Interviewer: A histidine sits amid the mostly helical site on this target, a cell wall-binding protein from Alphaproteobacteria. The binder is a nanobody.

The target sequence is MTLRDDYEAAVRGLAEHVAALRRAGLPPEAIARAVHAERRRLAIHYKDLTPEPYRSRIAARTIRVYGNPEGPSIAFLRAQGKTWEAIIAGATRPGPPVGLVPEEG

The starting nanobody is QLQLVESGGGLVQAGGSLRLSCTASGSSGPWGWFRQGPGKEREFVAYISSNGGSTYYADSVKGRFTISRDNAKNTLYLQMNSLKSEDTAVYYCAAWLRSGDKTTTVWGKGTRVTVSS

How do they meet?

Designer: Every structure and binding outcome here is computed, with nothing measured. Numbering is sequential along each chain, without an antibody scheme. The target's histidine, His17, touches the binder's Trp96, Arg98 and Thr103. Binder aromatics cover the target's Leu21, Ala24 and Leu26, while the target's Arg12 and Glu38 form salt bridges. Each variant is compared with the baseline, the best design so far.

Interviewer: The binder's Arg98 lies against the target's His17 and pairs with Glu38, close to the like-charged Arg41. Is Arg98 to Gly bad news for binding?

Designer: Yes, the prediction is bad news. No reliable pose emerges, but glycine presumably leaves a gap beside those target residues and loosens the binder's loop.

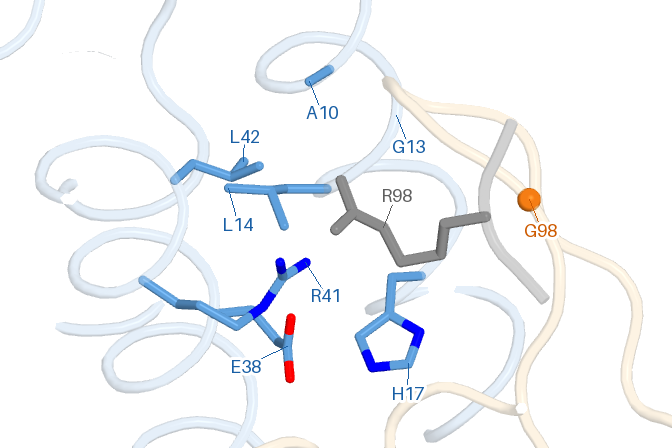
Arg98 to Gly is overlaid on the baseline pose, with the old side chain gray, the new residue orange, and target residues, including His17 and Glu38, blue. Throughout, dashed lines are the polar contacts of just the one model drawn; the text counts only contacts that most of the models share.

Interviewer: The binder's Ser50 hydrogen-bonds to the target's Glu38, and Trp96 covers the target's His17 and Leu21. Does Ser50 to Gln with Trp96 to Leu enhance affinity?

Designer: No, predicted affinity is diminished, and the placement is uncertain. Glutamine may be too long or leucine too small; the pair doesn't separate them.

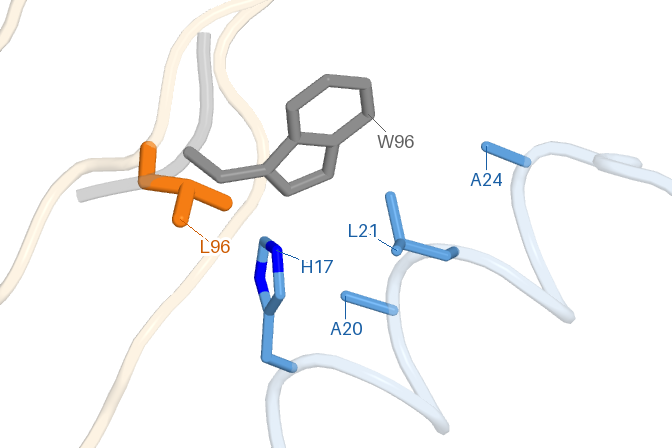
Trp96 to Leu is overlaid on the baseline pose near the target's His17 and Leu21.

Interviewer: The binder's Ser54 only grazes the target's Ala37. What's the verdict on Ser54 to Arg?

Designer: Unfavorable: weaker predicted binding. There is no dependable pose to explain it, though the target's nearby Arg33 and Arg40 could repel another positive charge.

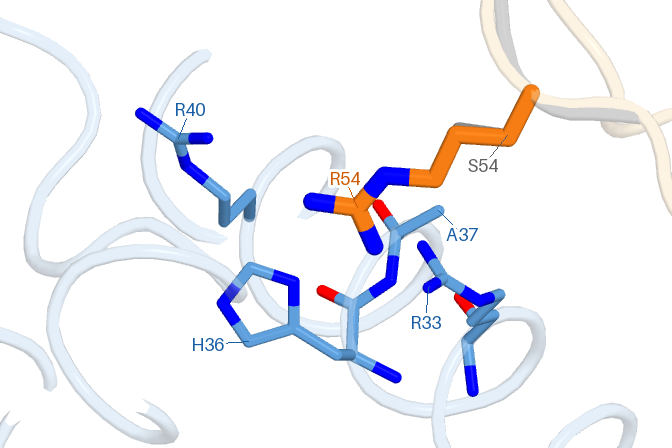
Ser54 to Arg is overlaid on the baseline pose near the target's Arg33, Ala37 and Arg40.

Interviewer: The binder's Tyr47 rests on the target's Leu26 and Ala34, Ser49 has no lasting contact, and Ser50 and Arg98 engage the target's Glu38. Is combining Tyr47 to Arg, Ser49 to Gly, Ser50 to Asp and Arg98 to Glu bad news?

Designer: Yes, modelled binding weakens, with no settled placement. Two acids near the target's Glu38 could repel it, but no single substitution can be blamed.

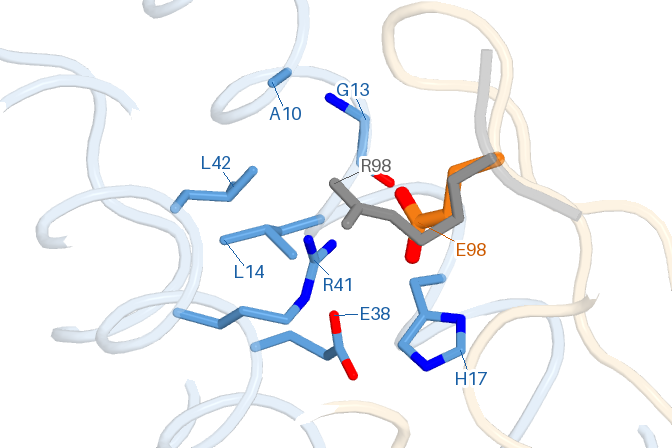
Arg98 to Glu is overlaid on the baseline pose near the target's Glu38 and Arg41.

Interviewer: The binder's Trp96 and Arg98 both touch the target's His17. Does Trp96 to Tyr with Arg98 to Glu enhance affinity?

Designer: No, computed affinity is diminished. The new contacts are uncertain; the smaller ring, the reversed charge or both may be responsible.

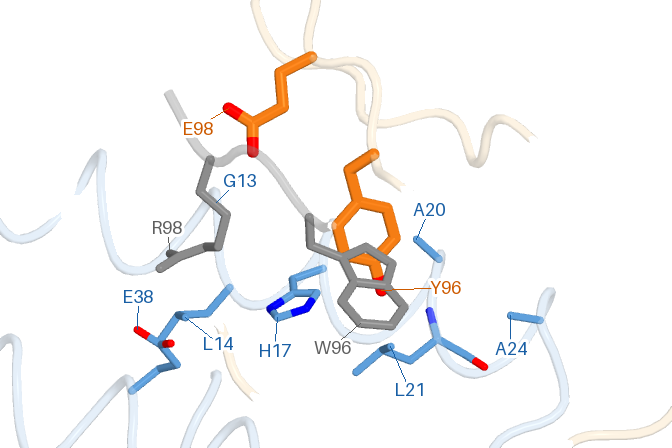
Trp96 to Tyr and Arg98 to Glu appear with the target's His17, Leu21 and Glu38.

Interviewer: The binder's Thr103 hydrogen-bonds to the target backbone at Gly13 and His17, and nestles against Glu16, His17 and Ala20. What's the verdict on Thr103 to Leu?

Designer: Unfavorable: weaker expected binding, without a trustworthy pose. Leucine lacks the hydroxyl and is probably too bulky so close to the helix.

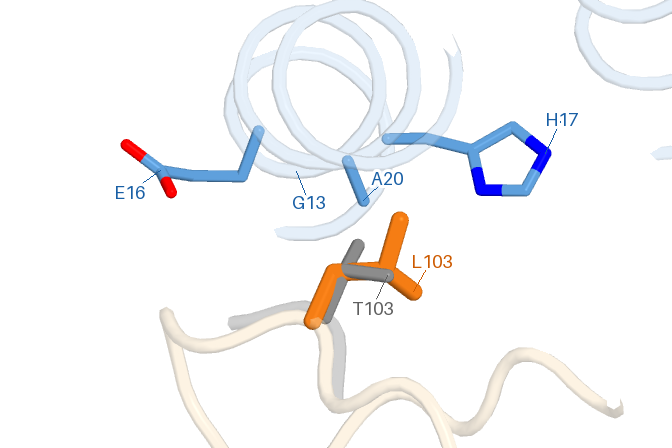
Thr103 to Leu is overlaid on the baseline pose near the target's Gly13, Glu16 and His17.

Interviewer: The binder's Pro30 just brushes the target's His17 and Glu38. Is Pro30 to Tyr bad news?

Designer: Yes, predicted binding falls. The complex is unresolved, but tyrosine might crowd the interface or remove a useful backbone constraint.

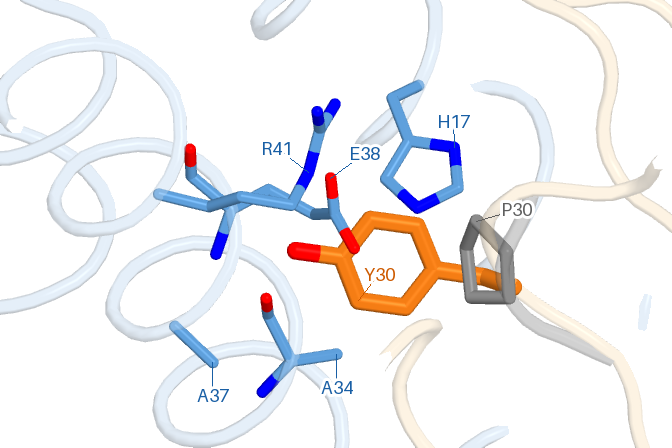
Pro30 to Tyr is overlaid on the baseline pose near the target's His17 and Glu38.

Interviewer: The binder's Asp101 forms a salt bridge with the target's Arg12, while Ser49 has no regular partner. Does Ser49 to Arg with Asp101 to Tyr enhance affinity?

Designer: No, modelled affinity is diminished, and no clear arrangement emerges. Losing the charge pair may hurt, or arginine may disturb the nanobody's own packing.

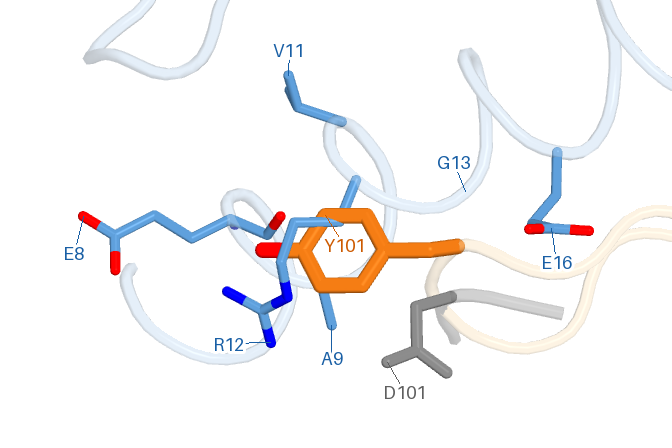
Asp101 to Tyr is overlaid on the baseline pose near the target's Ala9 and Arg12.

Interviewer: What's the verdict on Pro30 to Tyr with Asp101 to Glu, changing that lightly touching proline and the partner of the target's Arg12?

Designer: Unfavorable: weaker computed binding, with uncertain contacts. Glutamate keeps the charge, and Pro30 to Tyr hurts alone, so this says little about the longer acid.

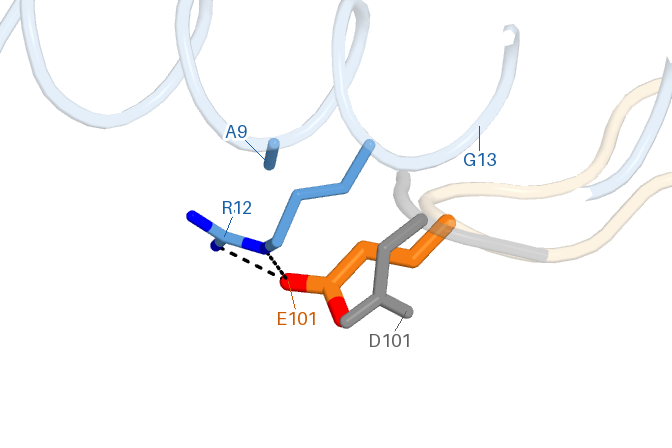
Asp101 to Glu appears with the target's Ala9, Arg12 and Gly13.

Interviewer: Arg98 to Lys keeps the binder's positive charge where arginine meets the target's His17 and Glu38. Is that bad news?

Designer: Yes, binding is predicted to weaken. No firm pose shows why, but charge alone seems insufficient here, and side-chain shape may matter.

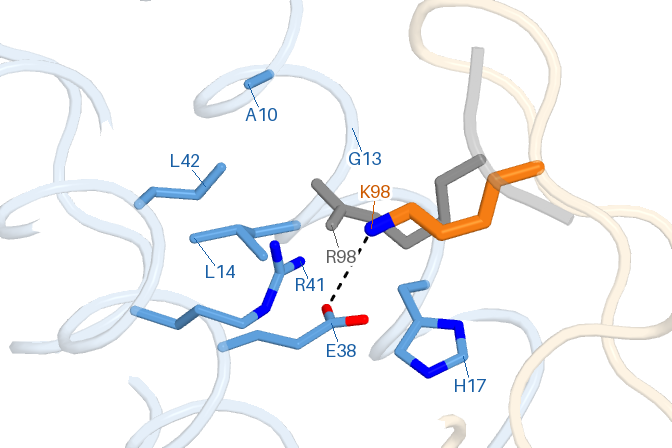
Arg98 to Lys appears with the target's His17, Glu38 and Arg41.

Interviewer: Take Ser50 to Gly, Arg98 to Glu, Asp101 to Ser and Thr103 to Arg. The old residues bond to the target's Glu38, Arg12 and helix backbone. Is affinity enhanced?

Designer: No, expected affinity is diminished, with no credible placement. Changing so many polar partners at once probably costs too much. The starting design remains the baseline.

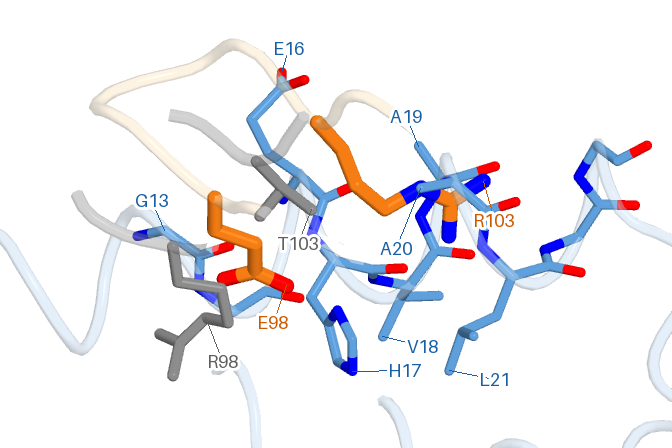
Thr103 to Arg and Arg98 to Glu are overlaid on the baseline pose near the target's Glu16, His17 and Ala20.

Interviewer: What's the verdict on Thr103 to Ser, where the binder's threonine bonds to the target backbone at Gly13 and His17?

Designer: Favorable: stronger predicted binding, making this the baseline. Ser103 touches and hydrogen-bonds to the target's His17. The binder's Tyr47 also gains a hydrogen bond to that histidine and contact with the target's Leu21. Dropping a methyl while keeping the hydroxyl may let the surfaces settle together.

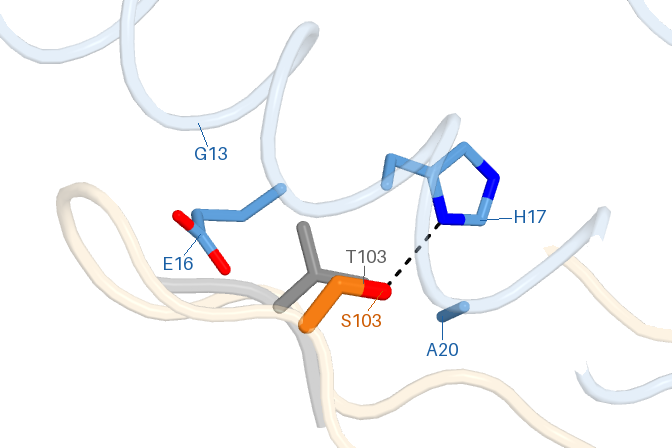
Thr103 to Ser appears with the target's Gly13, Glu16, His17 and Ala20.

Interviewer: The binder's Trp96 now covers the target's His17, Leu21 and Leu26, and Ser54 skims the target's Ala37. Is Ser54 to Asn with Trp96 to Gln bad news?

Designer: Yes, very: modelled binding is far weaker, and the pose is unreliable. Losing a broad ring over hydrophobic residues is a plausible cause, though the asparagine may contribute.

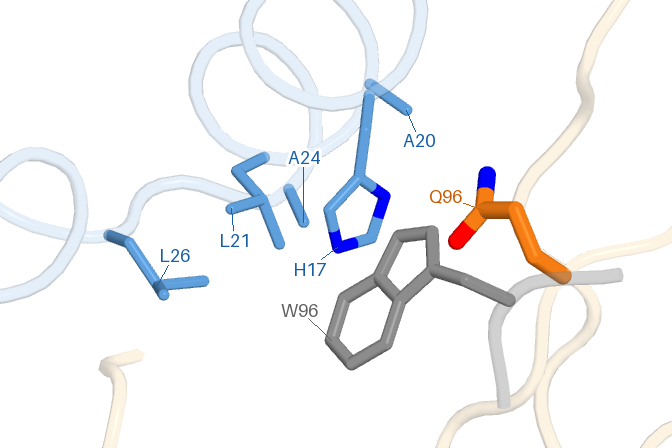
Trp96 to Gln is overlaid on the baseline pose near the target's His17, Leu21 and Leu26.

Interviewer: The binder's Arg98 and Asp101 form salt bridges with the target's Glu38 and Arg12, respectively. Does Arg98 to Leu with Asp101 to Gln enhance affinity?

Designer: Yes, predicted affinity is enhanced, and both carry forward. Leu98 fits against the target's His17 and Glu38. Gln101 touches the target's Ala9 and Arg12, hydrogen-bonding to the latter. The binder's Ser50 gains backbone and side-chain hydrogen bonds to the target's Glu38, while Trp96 loses the target's Leu26. Leucine may fill the space without putting positive charge near the target's Arg41, but neither substitution is isolated.

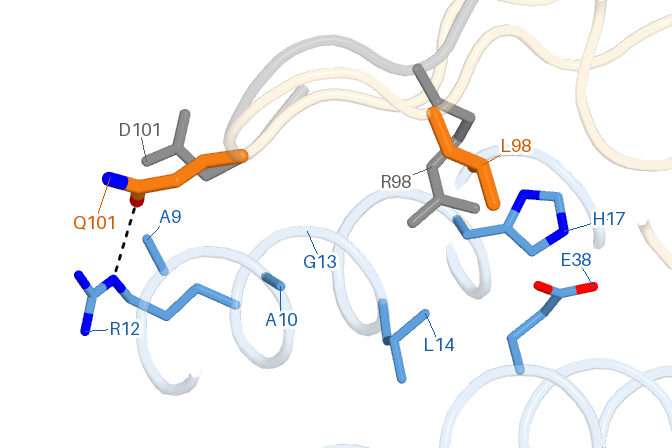
Arg98 to Leu and Asp101 to Gln appear with the target's Ala9, Arg12, His17 and Glu38.

Interviewer: What's the verdict on Ser50 to Trp, replacing the binder's serine that makes those bonds to the target's Glu38?

Designer: Unfavorable: far weaker computed binding. Trp50 leans on the target's Arg41, but the Glu38 bonds vanish. The binder's Tyr47 also loses its bond to the target's His17, and Gln101 its packing against the target's Arg12. The large ring probably displaces the wider interface.

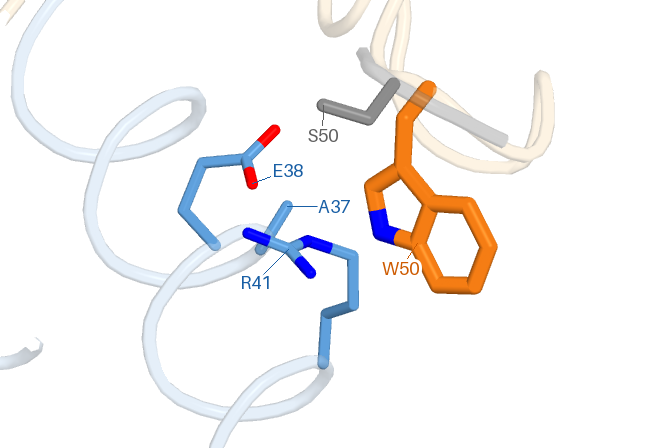
Ser50 to Trp appears with the target's Ala37, Glu38 and Arg41.

Interviewer: The binder's Leu98 contacts the target's His17 and Glu38, while Gly100 scarcely reaches the target's Ala9, Ala10 and Gly13. Is Leu98 to Trp with Gly100 to Glu bad news?

Designer: Yes, expected binding weakens. Trp98 adds the target's Gly13, Leu14 and Leu42 to its contacts, and Glu100 meets the target's Ala9. However, the binder's Tyr47 loses the target's His17 and Leu21, and Phe44 loses the target's Pro27. Extra local packing apparently costs fit elsewhere.

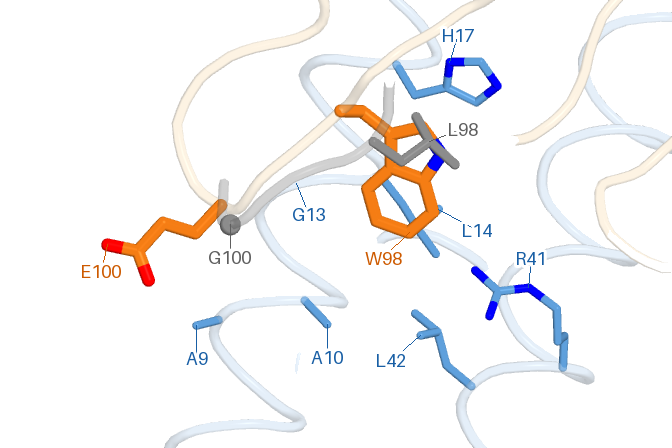
Leu98 to Trp and Gly100 to Glu appear with the target's Ala9, Leu14, His17 and Leu42.

Interviewer: The binder's Tyr47 hydrogen-bonds to the target's His17 and touches Leu21, Leu26 and Ala34. The binder's Trp96 shares the first two partners. Does Tyr47 to Phe with Trp96 to Ser enhance affinity?

Designer: No, predicted affinity is greatly diminished, with no convincing pose. Removing both the hydroxyl and the indole ring likely strips support from around the histidine, though their shares are unknown.

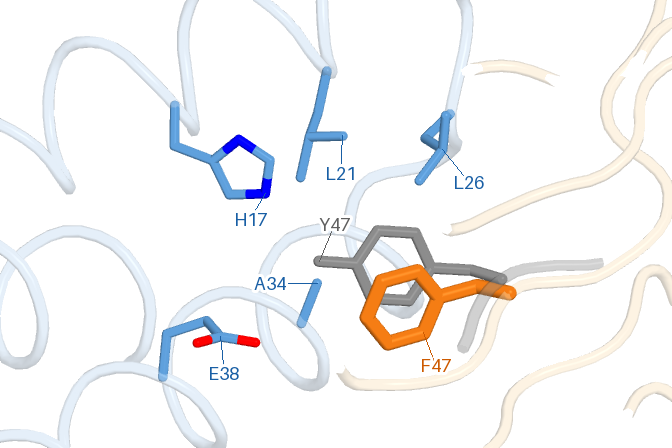
Tyr47 to Phe is overlaid on the baseline pose near the target's His17, Leu21 and Ala34.

Interviewer: In the binder, Gly53 has no stable contact, and Tyr56 bonds to the target's Glu29 and lies along Ala30 and Arg33. Gly100 grazes the helix around the target's Ala9, and Gln101 bonds to the target's Arg12. What's the verdict on Gly53 to Gln, Tyr56 to Ile, Gly100 to Met and Gln101 to Asp together?

Designer: Favorable: stronger modelled binding, so all four are kept. Gln53 still has no steady partner. Ile56 rests on the target's Ala30, Arg33 and Ala34, and Met100 on the target's Asp6 and Ala9. Asp101 restores the salt bridge to the target's Arg12 and adds a backbone-to-backbone hydrogen bond with Ala9. The gains together seem to outweigh losing the bond to the target's Glu29 and the contact between the binder's Tyr47 and the target's Leu26.

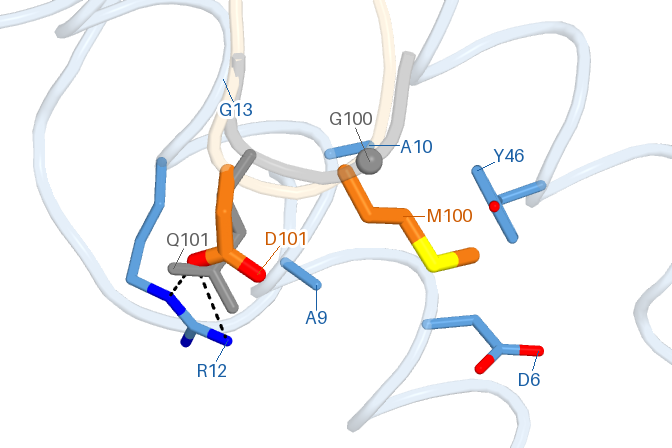
Gln101 to Asp and Gly100 to Met appear with the target's Asp6, Ala9 and Arg12.

Interviewer: Which design is best overall?

Designer: That variant, with a confidently modelled interface and far better predicted binding than the start. It differs by Gly53 to Gln, Tyr56 to Ile, Arg98 to Leu, Gly100 to Met and Thr103 to Ser.

Its sequence is QLQLVESGGGLVQAGGSLRLSCTASGSSGPWGWFRQGPGKEREFVAYISSNGQSTIYADSVKGRFTISRDNAKNTLYLQMNSLKSEDTAVYYCAAWLLSMDKSTTVWGKGTRVTVSS

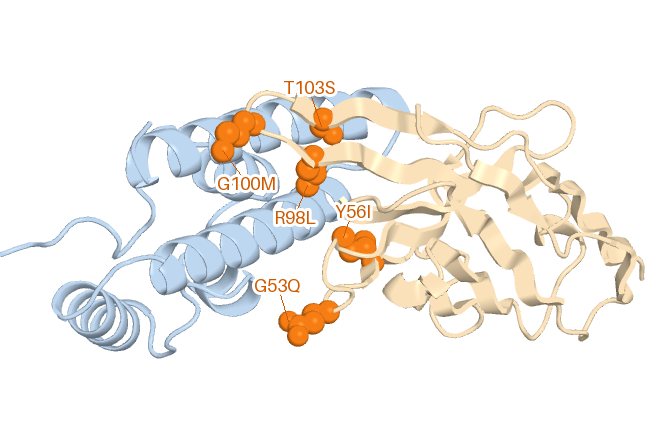
The whole final complex shows the target in pale blue and the binder in pale orange, with side chains that differ from the start as orange spheres.

Interviewer: What does this target want from a binder?

Designer: The predictions favor surrounding the target's His17 with a broad aromatic at binder position 96, a medium-sized hydrophobic residue at 98, and hydroxyls from Tyr47 and a small Ser103. The target's Glu38 suits a compact hydrogen-bond donor at binder position 50, with Pro30 alongside. The target's Arg12 pairs with aspartate at binder position 101, though glutamine also serves.

Around these, the favored design covers the target's Ala24 and Leu26 using Phe34, Phe44 and Trp107, and lays Ile56 and Met100 on alanine-rich helix surfaces. The evidence for positions 47, 56, 96, 100 and 101, and for leucine at 98, comes from combined substitutions.

The predictions argue against bulk at binder positions 30, 50 and 103, arginine at 54, and glycine or lysine at 98. Every variant that puts glutamate at 98 or replaces Trp96 also has weaker predicted binding.